Q: The target is a T3SS effector of the NleG family from Citrobacter braakii: MICGIYSSAVAASPLERIQNRIDAYSFSVEKAGFPATEEHLTCPITFEVPKIGIFARTSLQSDICCLYDAAALKYLVGQRLAHPLSQEKITISHILHPEQCHFNYEKGHFMISIK

The starting antibody Fv, numbered sequentially along each chain, is: VH: EVQLVQSGAEVKKPGASVKVSCKASGYTFTRLDMYWVRQAPGQGLEWIGEIYPVFDAINFNEKFKSRATLTVDTSTSTAYLELSSLRSEDTAVYYCARHNKDYYWGQGTLVTVSS VL: DIQMTQSPSSLSASVGDRVTITCKASQNVAFMLAWFQQKPGKAPKGLIRSFSKLQSGVPSRFSGSGSGTDFTLTISSLQPEDFATYYCQQYYSKVSTFGQGTKVEIK

Computed backbone of the complex, before any changes:
């Protein structure tokens, strides 16, 4: 077997996989048109409504999710920094597809849609 | 306009408790993120703790964890800091603050603890 | 806890001087660093968030730079109203912390 052709056999690092998931699941917040108020569209780490957003879990122990600035979240991952609110290591399981999230009007925040 | 208005000055004896209020006006709270800071006479700023109701998160400086309680009342848009078992070194100005796009600080509440 | 160390503790400068205050974190705090100004008898006032983003109404002579562990507040041309004590704050960690403060005195 000839090595070198198997550079792809070295899978993307865990960090790279998370970064790629963020890129794949990020979206234009303006175009998405979520019915939530500006306060609920504000990224909890930049304190601005993101242009390019990503849904993520604050904690794997909760069904609560939040809209994050994609670049800011990628920066934390790239620096191997913990999630500021939960102090959890940011994993691929924290990163959510937009279809997995809905705004819960009774609670006033986003929730994971599928049990 | 957003304002944070705190309760008035208090004089307490050692061993008592104090409850400082911080009323927000100028917008309706759905994310009553609030943190508390104190400043002893001639000293710097000391962070006490924070409350994030949406995330069910309350975080404390370890120094205050056993004696401090943070609550919010969304119906009145008011946050509260309660500090028990007061000591003379708890004499300080207590501030509430909110971190949004801009910072908002209450005017401060002087708590004097003397025998 | 993440310790924030400001330098200098105090300084004396003339109107028009360029003033530089540094803040060093004991651990990486990413971009989550704020600067505050406090005048005697007053509540602190926000100057900068996210290490470099000016708050509304803050004059452009104020600027912030750095990242990670080393941050700088710069006043490009000191004015009489800039006489105050300045604090940095990290808000990356679960337990937020302030620097000890830098008192700026105008001659």
């Amino acid at each position: 077997m000839i090595c070198g052709i198997y550079s792809s056999a070295v899978a993307a690092s865990p960090l790279e996989r998370i970064q790629n998931r963020i890129d794949a699941y990020s979206f234009s917040v303006e175009k998405a048109g979520f019915p939530a108020t500006e306060e609920h569209l504000t990224c909890p780490i930049t304190f601005e409504v993101p242009k390019i957003g990503i849904f993520a879990r604050t904690s794997l122990q909760s069904d609560i999710c939040c809209l994050y600035d994609a670049a800011a979240l990628k920066y934390l991952v790239g620096q191997r920094l913990a999630h500021p609110l939960s102090q959890e290591k940011i994993t691929i399981s924290h990163i959510l597809h937009p279809e997995q999230c809905h705004f819960n009007y009774e609670k006033g925040h986003f929730m994971i849609s599928i049990k | 306009e957003v304002q944070l208005v705190q309760s008035g000055a208090e004089v307490k004896k050692p061993g008592a408790s104090v409850k400082v209020s911080c009323k927000a006006s100028g917008y309706t709270f759905t994310r009553l993120d609030m943190y508390w800071v104190r400043q002893a006479p001639g000293q710097g700023l000391e962070w006490i703790g924070e409350i994030y109701p949406v995330f069910d998160a309350i975080n404390f400086n370890e120094k205050f964890k056993s004696r401090a309680t943070l609550t919010v009342d969304t119906s009145t848009s008011t946050a509260y800091l309660e500090l028990s078992s007061l000591r003379s070194e708890d004499t300080a100005v207590y501030y509430c603050a909110r971190h949004n796009k801009d910072y908002y600080w209450g005017q401060g509440t002087l708590v004097t603890v003397s025998s | 806890d993440i310790q924030m160390t400001q330098s200098p503790s105090s300084l004396s400068a003339s109107v028009g001087d360029r003033v530089t205050i540094t803040c060093k974190a004991s651990q990486n705090v990413a971009f989550m660093l704020a600067w505050f100004q406090q005048k005697p008898g007053k509540a602190p006032k926000g100057l900068i968030r996210s290490f470099s983003k000016l708050q509304s109404g803050v004059p452009s002579r104020f600027s912030g730079s750095g990242s990670g562990t080393d941050f700088t507040l710069t006043i490009s041309s000191l004015q009489p109203e800039d006489f105050a004590t300045y604090y940095c704050q990290q808000y990356y960690s679960k337990v937020s912390t302030f620097g000890q403060g830098t008192k700026v005195e105008i001659k």

A: All structures and binding changes here are computational predictions, not experimental observations.

Q: Is VH K101Y predicted to bind better or worse than the starting design?

A: Worse, so the start remains the current lead. VH K101, in CDR-H3, only grazes target F47. The tyrosine candidate has no reliable modelled pose, so contacts cannot explain the drop.

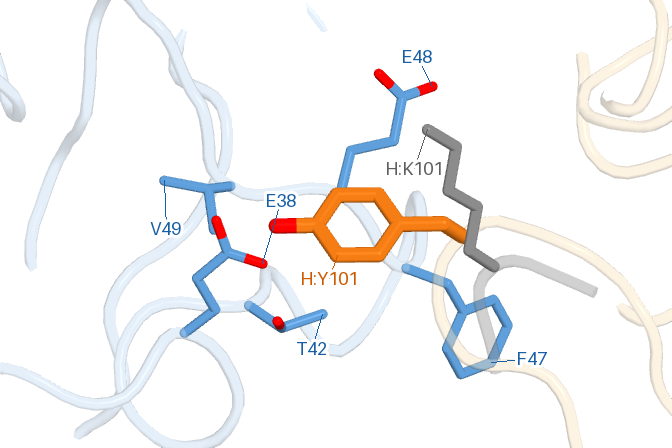
VH K101Y near target E38, F47 and E48, with the old side chain gray, the new one orange and target residues blue. These views use one predicted model apiece and draw its polar contacts as dashes; the text goes by what most predictions agree on, which may be fewer bonds.

Q: After VH R31N, is the binder expected to attach better?

A: No, about as before, and the lead stands. In CDR-H1, arginine lies against target E39 and H40 and hydrogen-bonds to E39 and T42. The shorter asparagine only brushes E39, H40 and G108, so those bonds seem dispensable here.

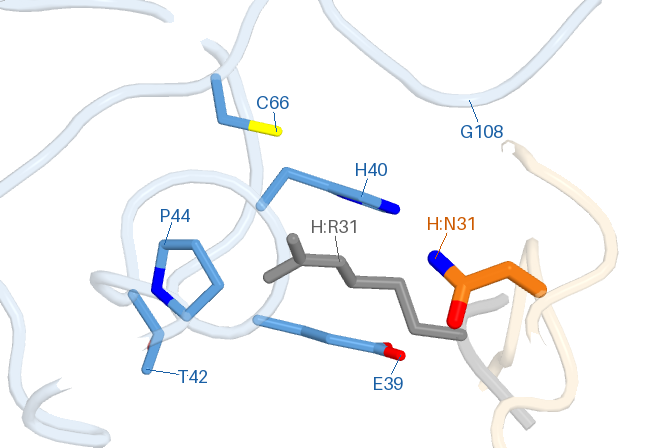
VH R31N with target E39, H40, T42 and G108.

Q: Does VL Y92R leave predicted binding unchanged?

A: No, it goes up, and this candidate becomes the current lead. The CDR-L3 tyrosine rests on target L81 and P84 and hydrogen-bonds to A82 and Q87. Arginine keeps only the L81 packing, so the contacts do not account for the gain.

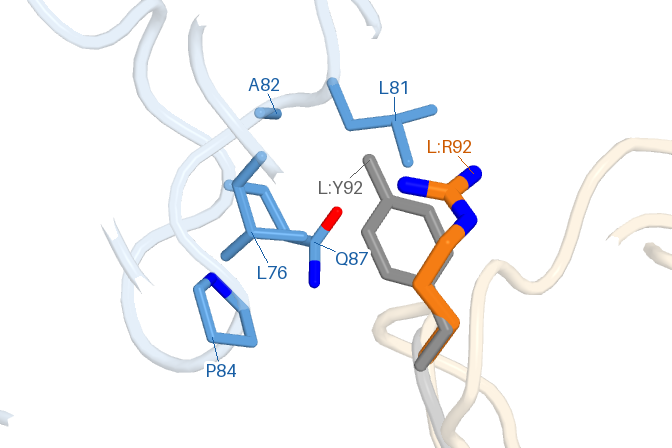
VL Y92R with target L81, A82, P84 and Q87.

Q: Is VH N100G predicted to bind more strongly?

A: Yes, and it is carried forward. The CDR-H3 asparagine skims target T42 and F47, and glycine skims only F47. VH F55 also loses its contact with target C66, and VL Y91 with target F47. Glycine may let the loop adopt a more comfortable backbone shape, though that is an inference.

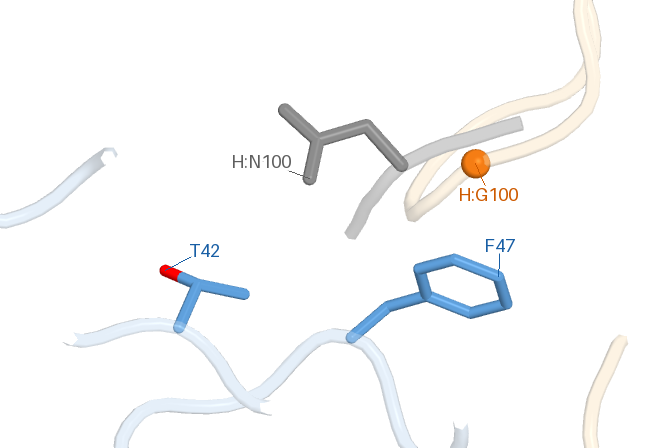
VH N100G with target T42 and F47.

Q: Does VH A57L/H99R come out better or worse than the current lead?

A: Better in the prediction, and both mutations stay. In CDR-H2, alanine has no steady contact, whereas leucine reaches target L85. In CDR-H3, arginine lies against target F47 as histidine did, and VH F55 regains target C66. Pairing two leucines plausibly buries more hydrophobic surface, but neither mutation can be credited alone.

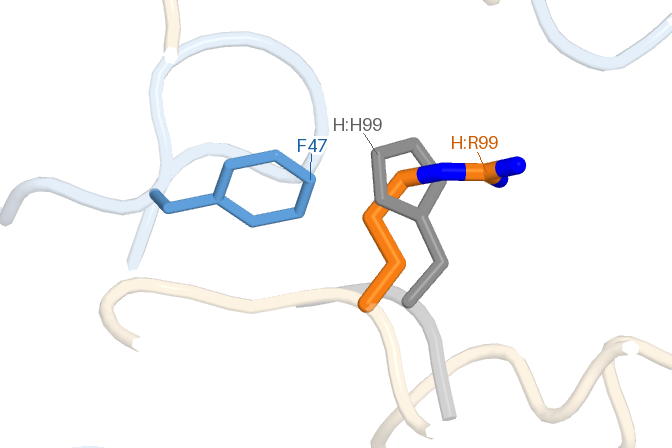
VH H99R with target F47.

Q: With VL A30G, does the modelled binder attach better?

A: No, less well, so the lead keeps alanine. Its methyl group, in CDR-L1, sits against target Y75, while glycine hardly reaches Y75 or L81. Losing that small nonpolar contact, or loosening the loop, could explain the cost.

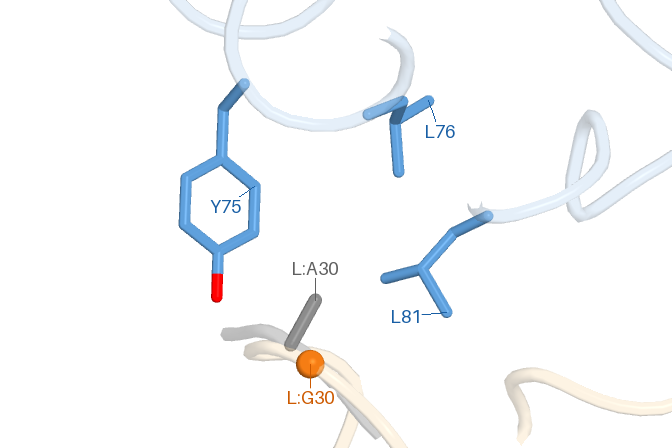
VL A30G with target Y75 and L81.

Q: Does VH K101R leave computed binding unchanged?

A: Yes, essentially, and lysine stays. Where lysine grazes target F47, arginine forms a salt bridge with target E38, and VL K53 gains one with target E48. Such charge pairs may give back little more than it costs to strip away their water.

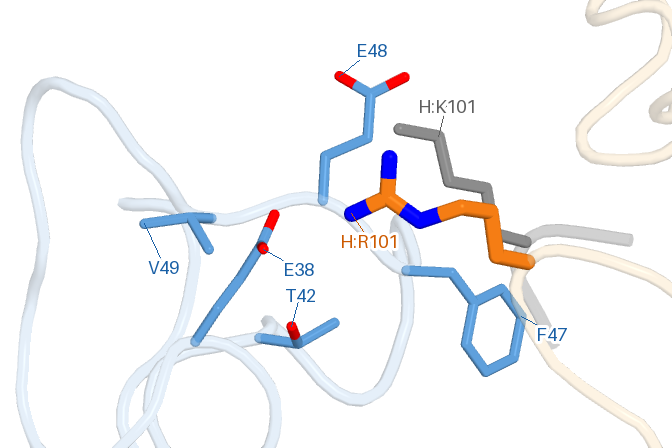
VH K101R with target E38, F47 and E48.

Q: Is VL A30G/M32I predicted to bind more strongly?

A: No, more weakly, and neither mutation is kept. Glycine again gives up the packing on target Y75, while isoleucine, also in CDR-L1, meets target P84 as methionine does. A30G is unfavorable by itself, so the drop need not involve isoleucine.

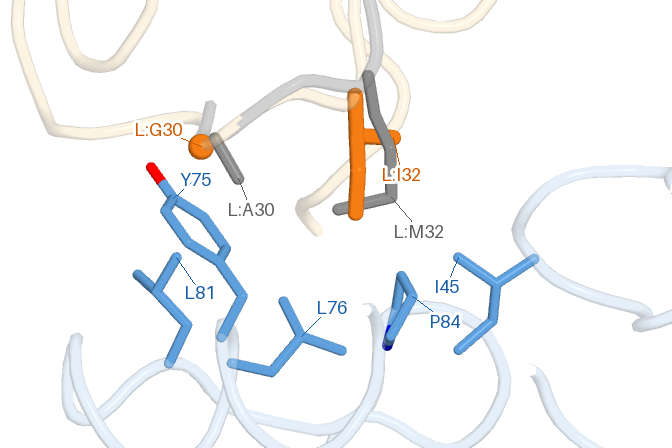
VL A30G/M32I with target Y75, L81 and P84.

Q: Would VH Y103D bind better or worse than the current lead?

A: Better, according to the prediction, and it becomes the new lead. Neither tyrosine nor aspartate at this CDR-H3 position touches the target steadily, but VH R31 gains a salt bridge with target E39. The effect is presumably indirect, perhaps through loop shape or charge.

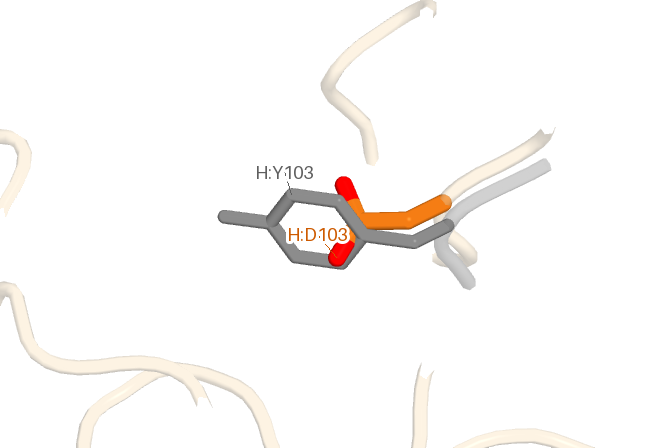
VH Y103D, with no target residue close enough to be drawn.

Q: After VL F31Y/K94M, is attachment expected to improve?

A: No, it is much weaker, and the lead is unchanged. In CDR-L1, phenylalanine nestles against target I45, A72 and Y75. Tyrosine keeps these, adds L76 and hydrogen-bonds to the A72 backbone. In CDR-L3, methionine contacts target Q87 as lysine does, without the charge.

Elsewhere, VH R31 loses its salt bridge to target E39, VH T28 gains a backbone hydrogen bond to E39, and VL R49 leaves target F47. The hydroxyl might shift the fit in a mostly nonpolar patch, or the lost charge might matter; the pair cannot be separated.

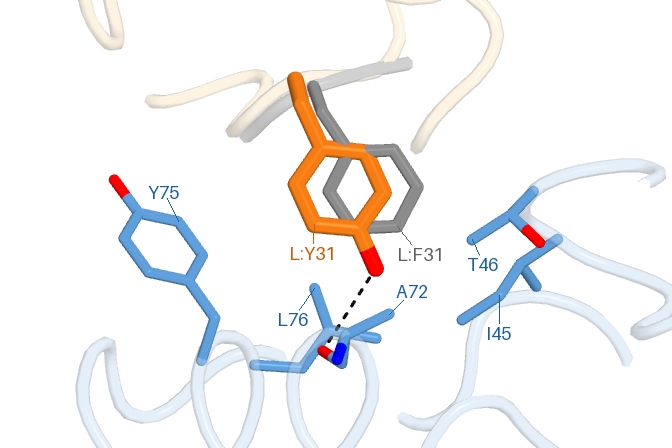
VL F31Y with target I45, A72, Y75 and L76.

Q: Does VL A30G/R92Y leave predicted binding unchanged?

A: Yes, roughly, so the lead holds. Glycine loosens the contact with target Y75. Tyrosine keeps arginine's contacts with target L81 and Q87 and adds a hydrogen bond to the A82 backbone. That might offset the glycine, but this candidate cannot establish it.

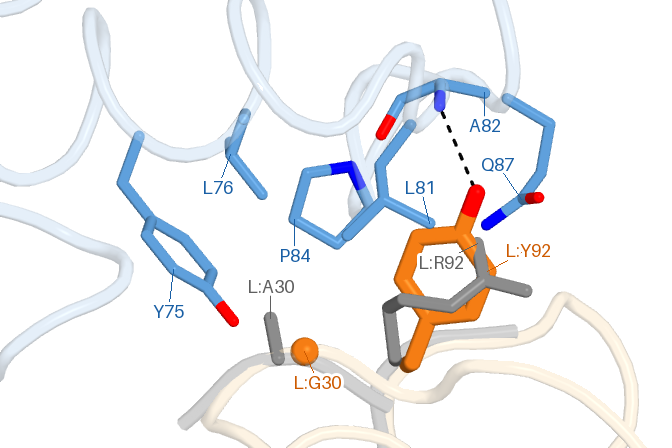
VL A30G/R92Y with target Y75, L81, A82 and Q87.

Q: Is VH K101R with VL A30G predicted to bind more strongly?

A: No, more weakly, and both are set aside. This time arginine merely grazes target F47, like lysine, with no bridge to E38. Glycine again loses the packing on target Y75 and is the likelier cause, given how each mutation fares alone.

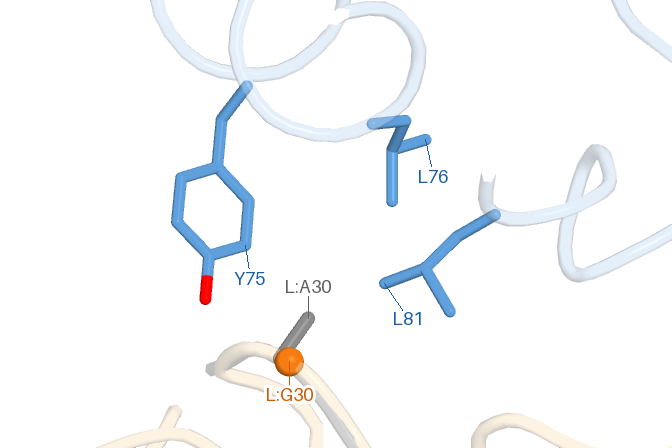
VL A30G with target Y75, L76 and L81.

Q: Is VL R92Y alone better or worse than the current lead?

A: Neither; predicted binding is about the same, and arginine stays. Both residues contact target L81 and Q87. Tyrosine adds P84 and the A82 hydrogen bond, while VL R49 loses target F47. Arginine's earlier advantage therefore seems to depend on the surrounding sequence.

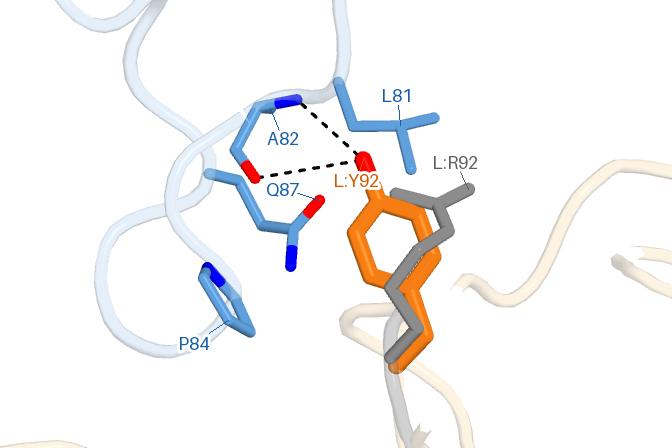
VL R92Y with target L81, A82, P84 and Q87.

Q: With VL F51A, does the modelled binder attach better?

A: No, about as before, and the mutation is not adopted. Neither residue at this CDR-L2 position makes lasting contact with the target, which fits the ring being dispensable for binding.

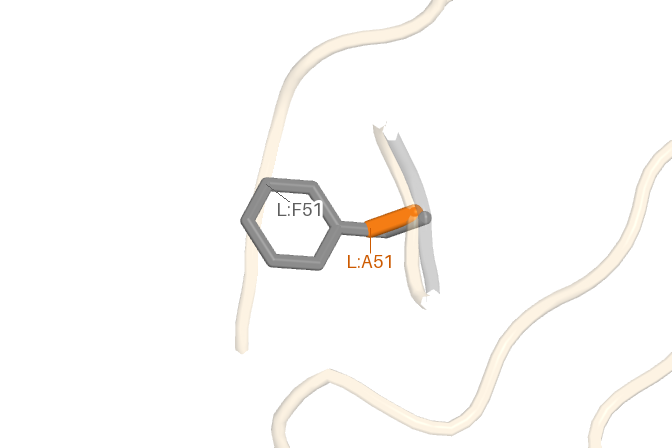
VL F51A, with no target residue near enough to be drawn.

Q: Does VL N28T leave computed binding unchanged?

A: No, it goes down, so asparagine stays. In CDR-L1, it hydrogen-bonds to target Q79 and lies against L81. Threonine loses the bond and only brushes L81, perhaps because its hydroxyl lacks the amide's reach. VH R31 also loses its salt bridge to target E39 and hydrogen bond to G108, although VH T28 and VH L57 gain contacts with target E39 and S86, respectively.

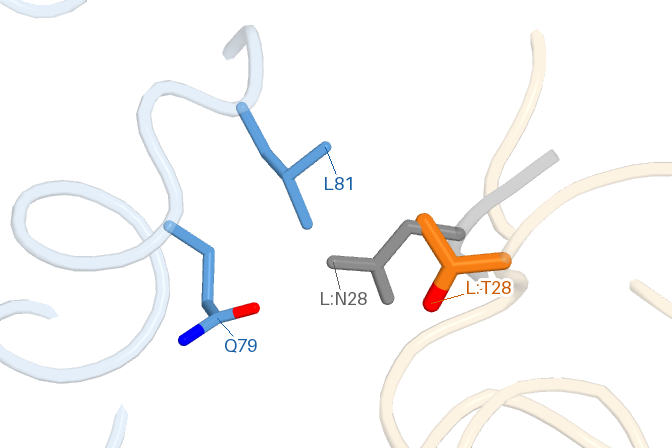
VL N28T with target Q79 and L81.

Q: Is VL N28W predicted to bind more strongly?

A: No, far more weakly, and the lead stands. Tryptophan loses the Q79 hydrogen bond and, despite its size, only skims target Y75, Q79 and L81. The VH changes seen with threonine recur, and VH F55 also loses target L85. Both replacements suggest that this spot suits a compact amide, and the bulky ring may disturb the wider fit.

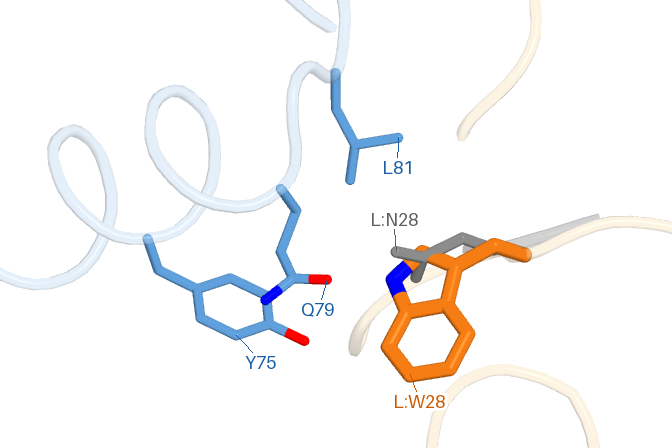
VL N28W with target Y75, Q79 and L81.

Q: Which design is best overall?

A: The one carrying VH A57L/H99R/N100G/Y103D and VL Y92R. It is predicted to bind far better than the start, with a confidently modelled interface.

Its sequence is: VH: EVQLVQSGAEVKKPGASVKVSCKASGYTFTRLDMYWVRQAPGQGLEWIGEIYPVFDLINFNEKFKSRATLTVDTSTSTAYLELSSLRSEDTAVYYCARRGKDDYWGQGTLVTVSS VL: DIQMTQSPSSLSASVGDRVTITCKASQNVAFMLAWFQQKPGKAPKGLIRSFSKLQSGVPSRFSGSGSGTDFTLTISSLQPEDFATYYCQQYRSKVSTFGQGTKVEIK

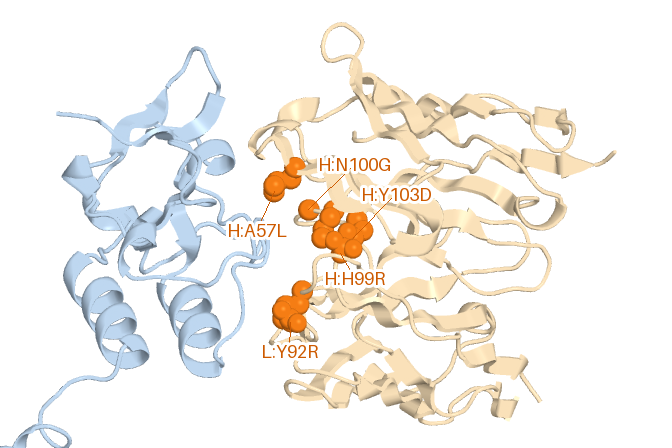
The whole final complex, with the target pale blue, the binder pale orange and side chains that differ from the start as orange spheres.

Q: What does this target want from a binder?

A: The predictions favor nonpolar side chains over two patches. VH Y52, F55 and L57 gather around target L85, with F55 extending to T58, I64 and C66, and VH V54 lies against target H109. VL A30, F31 and M32 cover target I45, A72, Y75 and P84. Several of these positions are never varied, so their roles rest on modelled contacts alone.

Polar and charged residues complete the interface. An amide at VL 28 suits target Q79. VL R49, in the framework, pairs with target E48 and joins VH R99 against F47. VH T28 and R31 engage target E39, though asparagine is tolerated at VH 31 in the starting design. Arginine or tyrosine at VL 92 serves for target L81, and VL K94 meets Q87. In CDR-H3, the predictions favor glycine at VH 100 and aspartate at VH 103, despite little or no direct contact.

They disfavor threonine and especially tryptophan at VL 28, tyrosine at VH 101, the VL F31Y/K94M pair and, in most combinations, glycine at VL 30. An extra hydrogen bond or salt bridge does not by itself ensure stronger predicted binding.